Mutating a minibinder against Myroides thioredoxin

The target was thioredoxin from Myroides: MEEFIDFDNLKRPVLVQFYADWCTPCRTLSGIIDHIEEDIEAKVDLIRANIDQCKDLKEEFFVRSVPTMILLNKQGDIYWRQTGVVAPQEIMKHVWQVDKE

The starting binder was: SSDDDNEELLEQYEKIAEQIKEWLEEFKEKRENGEGGDEEDIMLLKYAIKFIEVFIEQAEEADPEEFEDFIEDLKELLEVLKEALEES

Predicted starting complex, target first:
């Protein structure tokens, strides 16, 4: 099922997690995000996008590999982009900072 | 394959554990400078503890003999993280 995002009308920053079912490191990142999800959603909207099902989002952000996270500010600009797994410290650092300017 | 998946998983855990170690050094430095101990730092310390515990559990479920040295390193890191939390 494709995800729709209207970047001209964001109410909050958005963190998009791109993954695929065939992607072993995606499972690791998803586990990290699952455990911190409440703290993420306290600040930003979280969207989990399967690249095999959400091709519009994949093309929109030029996602070439998974896992990839993209954090958008309220203006729809990319604030942070990261490929691969990262510790929750790095994720929350950006989530806490994205809307302070 | 299963063996390739385990090796990739271990590599990811090592990368994340190294990031946690680097963050912990920064956390301790902030504390020494009188800047540590805010709610965000404590929350991140609790997350670090939780994820090291998850990594140990997953490595033990996958192959405790293959990952024995890594599991021991994670348990040592876990102890240091818990001591840091107790000092908070």
């Amino acid at each position: 099922m494709e995800e729709f995002i209207d970047f001209d009308n964001l109410k909050r920053p958005v963190l998009v997690q791109f993954y695929a079912d065939w992607c072993t490191p995606c499972r690791t990142l998803s586990g990290i995000i699952d455990h911190i999800e409440e703290d993420i959603e306290a600040k930003v909207d979280l969207i989990r996008a399967n690249i095999d099902q959400c091709k519009d989002l994949k093309e929109e952000f030029f996602v070439r590999s998974v896992p990839t996270m993209i954090l958008l500010n309220k203006q729809g600009d990319i604030y942070w982009r990261q490929t691969g797994v990262v510790a929750p410290q790095e994720i929350m650092k950006h989530v806490w900072q994205v809307d302070k300017e | 394959s299963s063996d390739d998946d385990n090796e990739e998983l271990l590599e990811q855990y090592e990368k994340i554990a190294e990031q946690i170690k680097e963050w912990l050094e920064e956390f301790k430095e902030k504390r020494e400078n009188g800047e540590g101990g805010d709610e965000e730092d404590i929350m991140l310390l609790k997350y670090a503890i939780k994820f090291i515990e998850v990594f140990i559990e997953q490595a033990e479920e996958a192959d405790p003999e293959e990952f024995e040295d890594f599991i021991e390193d994670l348990k040592e890191l876990l102890e240091v993280l818990k001591e840091a939390l107790e000092e908070s």

All structures and binding effects described here, however plausible, were computed rather than measured.

The first candidate carried I16L+Q19R+M43F+A48L, and the prediction read as a large loss in affinity relative to the starting binder. On binder helix 1, I16 had rested against target I32, V85 and A87, while Q19 had hydrogen-bonded to the backbone of target A87. On helix 2, M43 had met target D39 and W96, and A48 had grazed target Q89. The mutant could not be placed reliably. Added bulk may have crowded the interface, but no single mutation could be blamed.

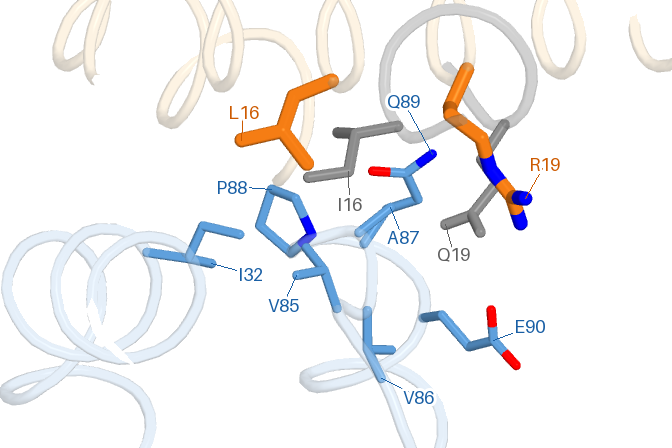
I16L and Q19R near target I32, V85, V86 and A87, with old side chains in gray, new ones in orange and target residues in blue. The close-ups each come from a single predicted structure, whose polar contacts are dashed; the text follows the consensus of the predictions, so the two can differ.

Upon L9F+E40V+M43K+F51H, the complex was predicted to form less readily than with the starting binder, still the running best. Binder F51 had lain against target I32, H35 and P88, and binder E40 and M43 against target W96, while L9 had only brushed target T28. No dependable bound arrangement emerged. The more polar histidine and lysine may have suited these largely nonpolar surfaces poorly.

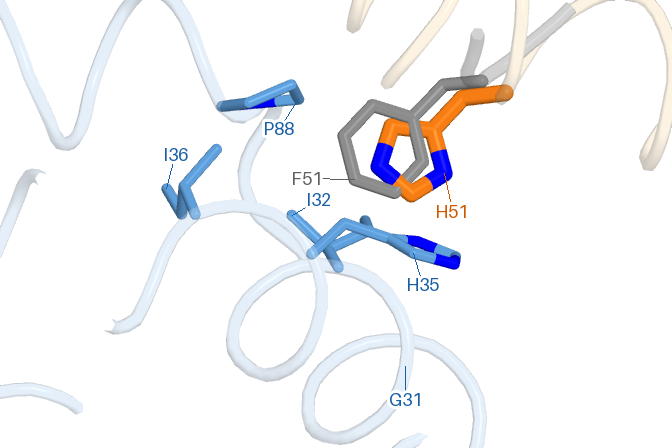
F51H beside target I32, H35, I36 and P88.

Following E7Q, the target was expected to be bound worse than by the running best. The mutation removed a negative charge from helix 1, where neither side chain kept a lasting hold on the target. Elsewhere, binder F51 lost its contact with target H35, but the contacts offered no clear explanation.

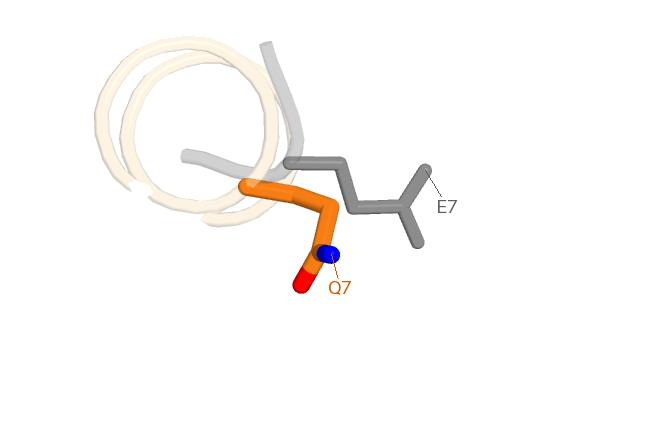
E7Q on the binder, with no target residue close enough to be drawn.

In this binder, M43G+L44F+A48R sharply reduced predicted binding. Binder L44 had nestled against target Q89, M92 and W96, with a backbone hydrogen bond to Q89, and its helix 2 neighbours M43 and A48 had faced the same area. The mutant found no convincing position. Glycine removes a side chain and tends to weaken helices, while phenylalanine and arginine demand more room, so any of the three could have contributed.

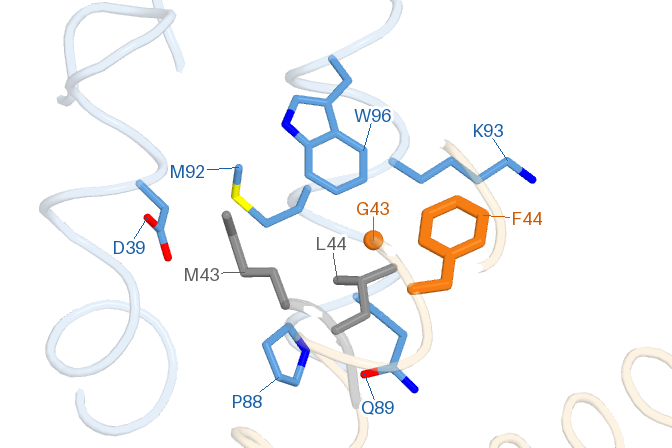
L44F and M43G facing target D39, Q89, M92 and W96.

Carrying I42V+K50R+V54E, the modelled complex appeared far more stable, and this candidate became the running best. On helix 2, V54 had scarcely reached target H35, whereas E54 lay against it and formed a hydrogen bond. Neither V42 nor R50 engaged the target consistently. Binder Y47 exchanged target P88 for Q89, and binder F51 let go of target H35. A carboxylate is a good partner for a histidine ring, making E54 the likeliest contributor, although it was not tested alone.

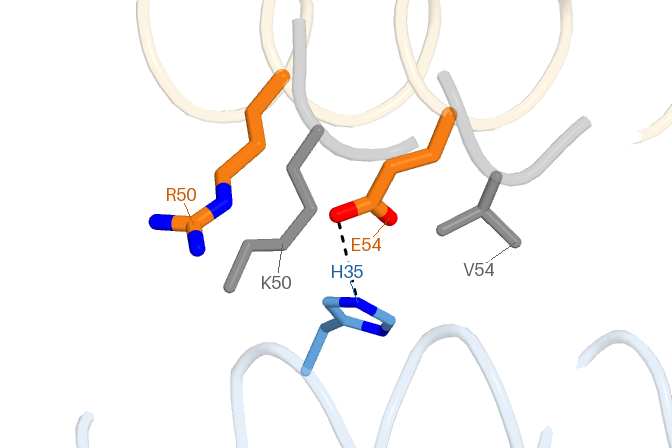
V54E and K50R near target H35.

Introducing D5E into the new running best left its predicted affinity essentially unchanged, and the mutation was not kept. Both side chains were acidic, and neither made a persistent target contact from this early part of helix 1.

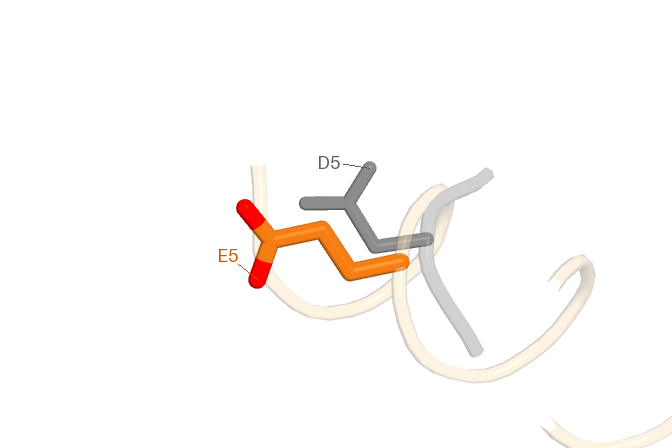
D5E on the binder, with no target residue near enough to show.

For A48E+F51Y+E54D, the prediction pointed to a large loss in affinity. Binder F51 had covered target I32 and P88, E54 had bonded to target H35, and A48 had sat at the edge of target Q89. With no trustworthy complex to inspect, the possible causes included a new charge in a tight space, a hydroxyl against nonpolar residues and a shorter reach toward the histidine.

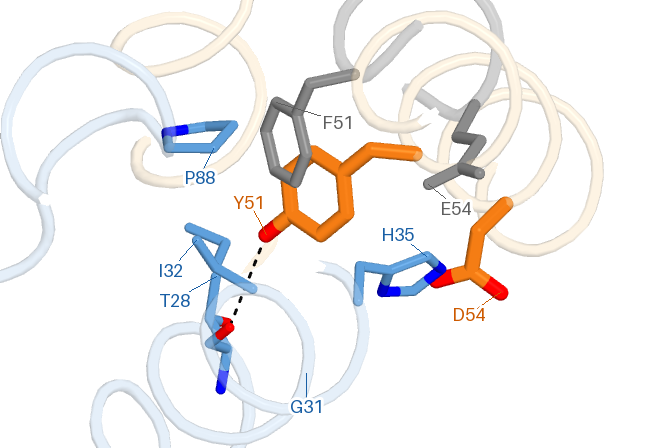
F51Y and E54D beside target I32, H35 and P88.

Upon E8D, the complex was predicted to form about as readily as before, so the running best stood. E8 on binder helix 1 had touched target T24, and the shorter aspartate no longer did so consistently. That contact therefore seemed to contribute little.

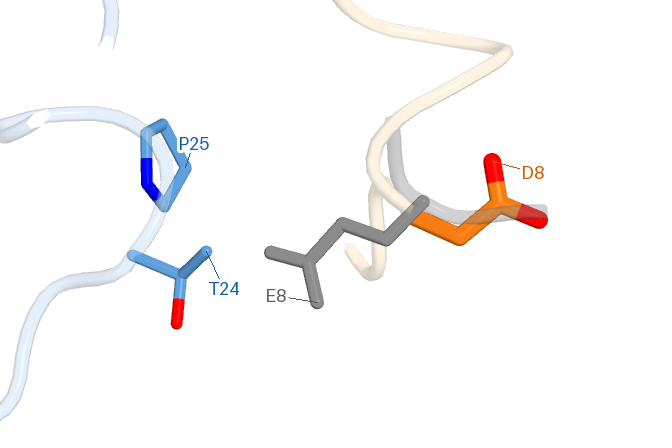
E8D near target T24 and P25.

Following E8H+I16R+A48E+E54Q, the target was expected to be bound far worse than by the running best. Binder I16 had occupied the hydrophobic patch of target I32, V85 and A87, where arginine's charge would probably be costly to bury. However, the binder residues facing target T24, Q89 and H35 changed too, and no reliable structure was available to separate the effects.

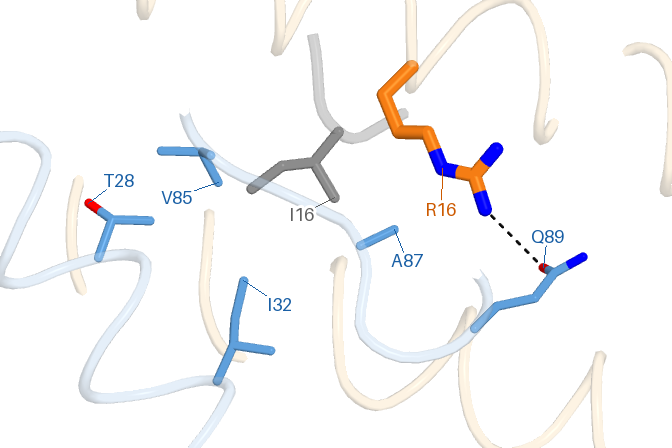
I16R facing target I32, V85 and A87.

In this binder, E8Q+E26D+Y47K greatly reduced computed binding. Y47 on helix 2 had spread across target I36, D39, Q89, M92 and W96 and hydrogen-bonded to D39. By comparison, binder E8 had met only target T24, and E26 had skimmed target K93. The mutant's placement was uncertain. Lysine could in principle pair with an aspartate, but it probably could not replace the broad surface of the ring.

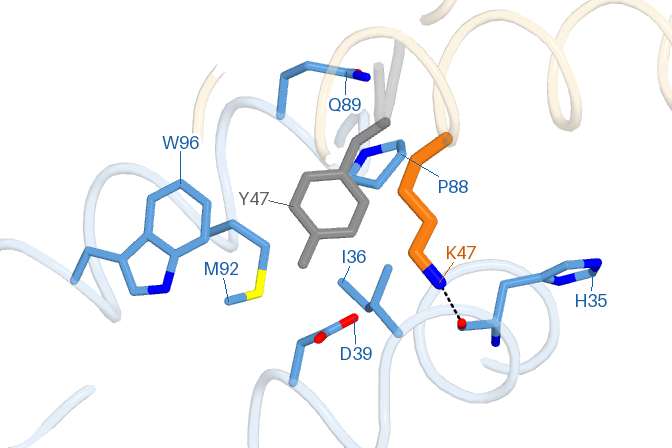
Y47K among target I36, D39, Q89, M92 and W96.

Carrying I16M+Q19H+Y47L, the complex appeared far less stable in prediction than that of the running best, and it had no well-defined geometry. Leucine kept binder position 47 hydrophobic but lacked the ring and the hydroxyl that could bond to target D39. Histidine may also have failed to reproduce binder Q19's hydrogen bonds to the backbone of target V85 and A87, while methionine altered the neighbouring hydrophobic contact.

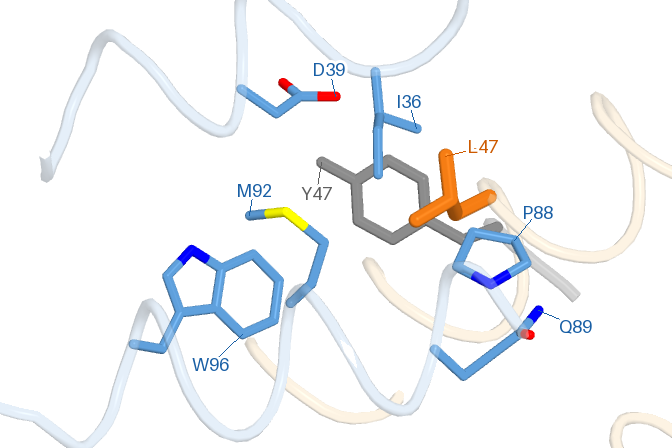
Y47L beside target I36, D39, M92 and W96.

Introducing Q12A left predicted affinity about the same, and Q12 was retained. On helix 1, the glutamine had leaned on target P25, T28 and V85. Alanine still reached P25 and V85, suggesting that a small side chain supplied most of what this position then offered.

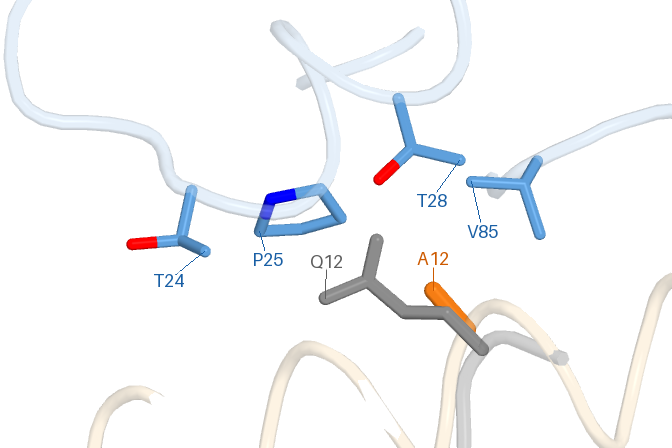
Q12A near target P25, T28 and V85.

The computed verdict on W23F was a probable gain in affinity, and the candidate became the running best. Both rings, projecting from helix 1, rested on target Q89. The smaller phenylalanine may have fitted more comfortably, but the unchanged contact did not explain the gain.

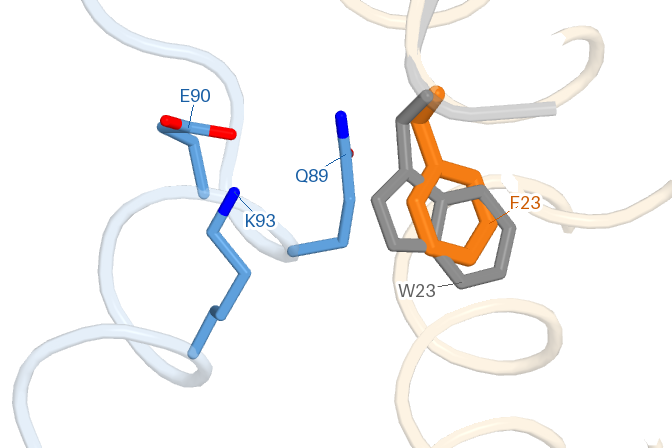
W23F beside target Q89, E90 and K93.

Upon I16L, the modelled complex formed about as readily as that of the running best, which kept I16. Leucine preserved the contacts with target I32, V85 and A87 and added V86. Binder Q12 gained a hydrogen bond to target T28 and binder I20 reached target A87, while binder Y13 lost touch with T28. The patch apparently accepted either isomer, which suggested that I16L alone had not caused the first candidate's loss.

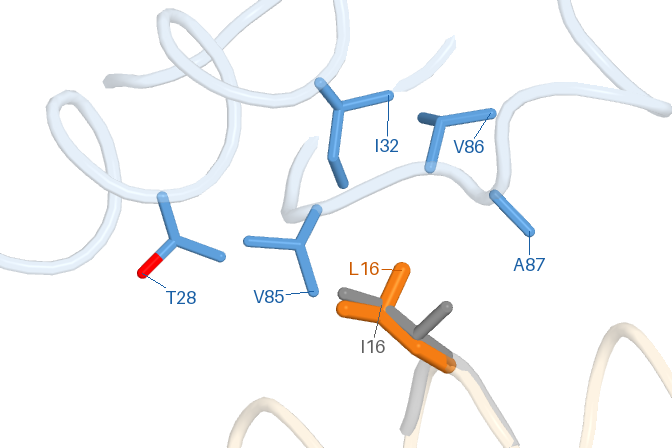
I16L against target I32, V85, V86 and A87.

Following D5E+K15T+E65P+E72A, the target was expected to be bound better, and all four mutations passed into the running best. Only position 15, on helix 1, touched the target steadily, with threonine meeting V85 as lysine had. Binder Q12 gained a hydrogen bond to target T28, and binder E8 loosened from target T24. A compact, uncharged threonine may have suited the valine, but indirect effects from P65 and A72 on helix 3 could not be excluded. D5E alone had earlier made no real difference.

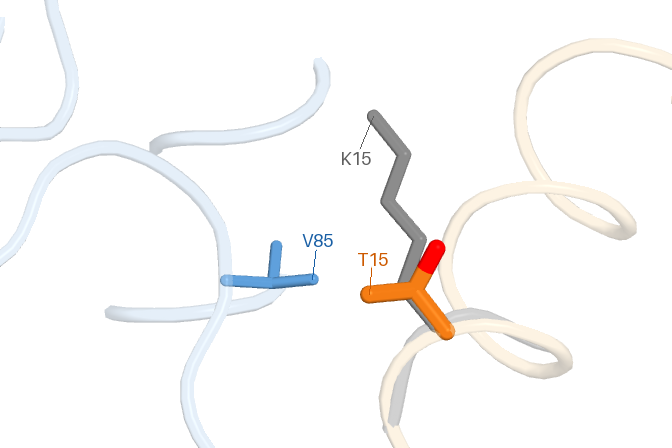
K15T next to target V85.

In this binder, F23V+E40W+L44I+E54D strongly reduced predicted binding. Binder L44 had contacted target Q89, M92, K93 and W96, but isoleucine, which branches closer to the backbone, reached only Q89. W40 lay against target K93 and W96 but gave up E40's salt bridge to target K100. V23 still met target Q89, and D54 still bonded to target H35. Binder T15 and Q19 also lost contacts around target V85 and V86. Together these losses seemed to outweigh new bonds from binder R50 to target H35 and D39.

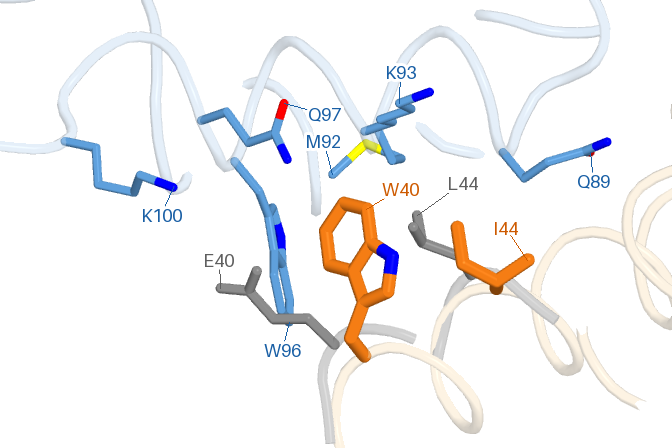
E40W and L44I facing target Q89, M92, K93, W96 and K100.

Carrying I16W+A48N+F51M, the computed complex appeared much less stable than that of the running best. Binder W16 still covered target I32, V85 and A87, N48 hydrogen-bonded to target Q89, and M51 kept target I32 while trading P88 for H35. Along helix 1, binder L9 and Y13 gained contacts, but Q12 and T15 left target V85, and Q12 lost its bond to target T28. The bulky tryptophan may have displaced the helix, although its effect was not isolated.

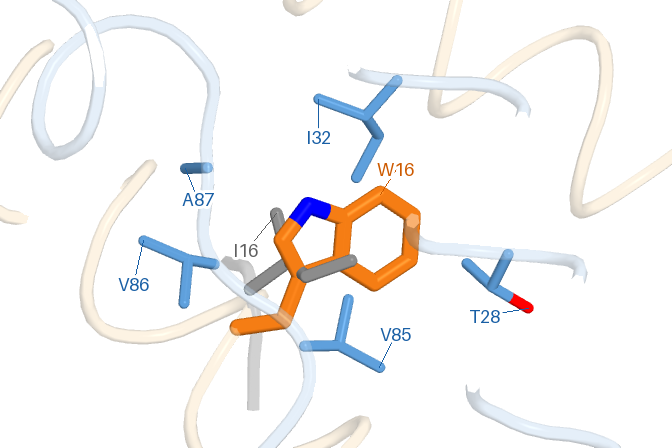
I16W near target T28, I32, V85 and A87.

Introducing E8Q+I16T+I20L+E40I greatly decreased the binder's predicted affinity. The smaller, more polar T16 kept target A87 but lost I32 and V85. I40 stayed against target W96 but could not form the salt bridge to K100. Binder Q8 settled on target T24, and position 20 remained at the fringe of target A87 and Q89. Reduced hydrophobic coverage and the missing charge pair were the most plausible causes.

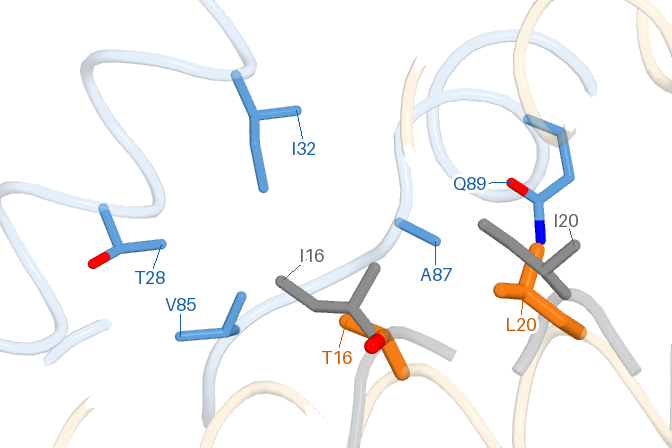
I16T and I20L near target I32, V85, A87 and Q89.

The best design overall carried D5E+K15T+W23F+I42V+K50R+V54E+E65P+E72A. It had a confidently modelled interface and was predicted to bind far better than the starting binder.

Its sequence was: SSDDENEELLEQYETIAEQIKEFLEEFKEKRENGEGGDEEDVMLLKYAIRFIEEFIEQAEEADPPEFEDFIADLKELLEVLKEALEES

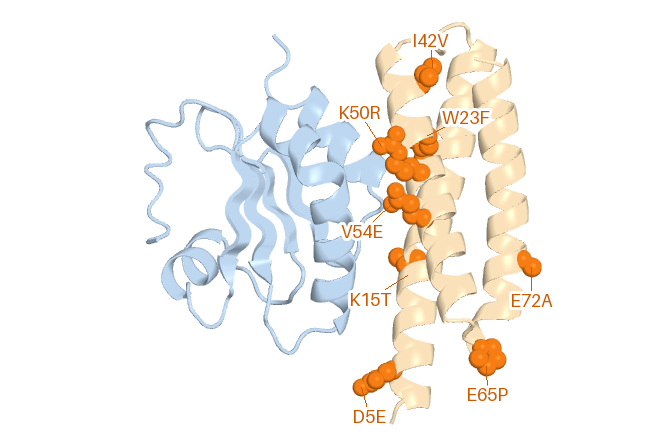
The whole final complex, with the target in pale blue, the binder in pale orange and side chains that differ from the start as orange spheres.

On binder helix 1, the predictions favored a medium-sized aliphatic residue, isoleucine or leucine, at position 16 to cover target I32, V85 and A87. Around it, the best design used Q19 to bond to the target backbone, T15 to touch target V85, and Q12 and Y13 to engage target T28. Phenylalanine was preferred to tryptophan at position 23, against target Q89, while positions 8 and 12 tolerated shorter side chains.

On helix 2, the predictions favored leucine at 44 and tyrosine at 47 over target Q89, M92 and W96, with the tyrosine bonding to target D39. They also favored a small alanine at 48 and phenylalanine at 51, the latter against target I32 and P88. Glutamates flanked this core, E40 pairing with target K100 and E54 with target H35.

Candidates fared worse when they put a charged, polar or very large residue at binder position 16, enlarged A48, or replaced Q19, E40, M43, L44, Y47, F51 or E54. Those mutations always came in groups, so the predictions argued for preserving these residues as a set more firmly than for any one of them.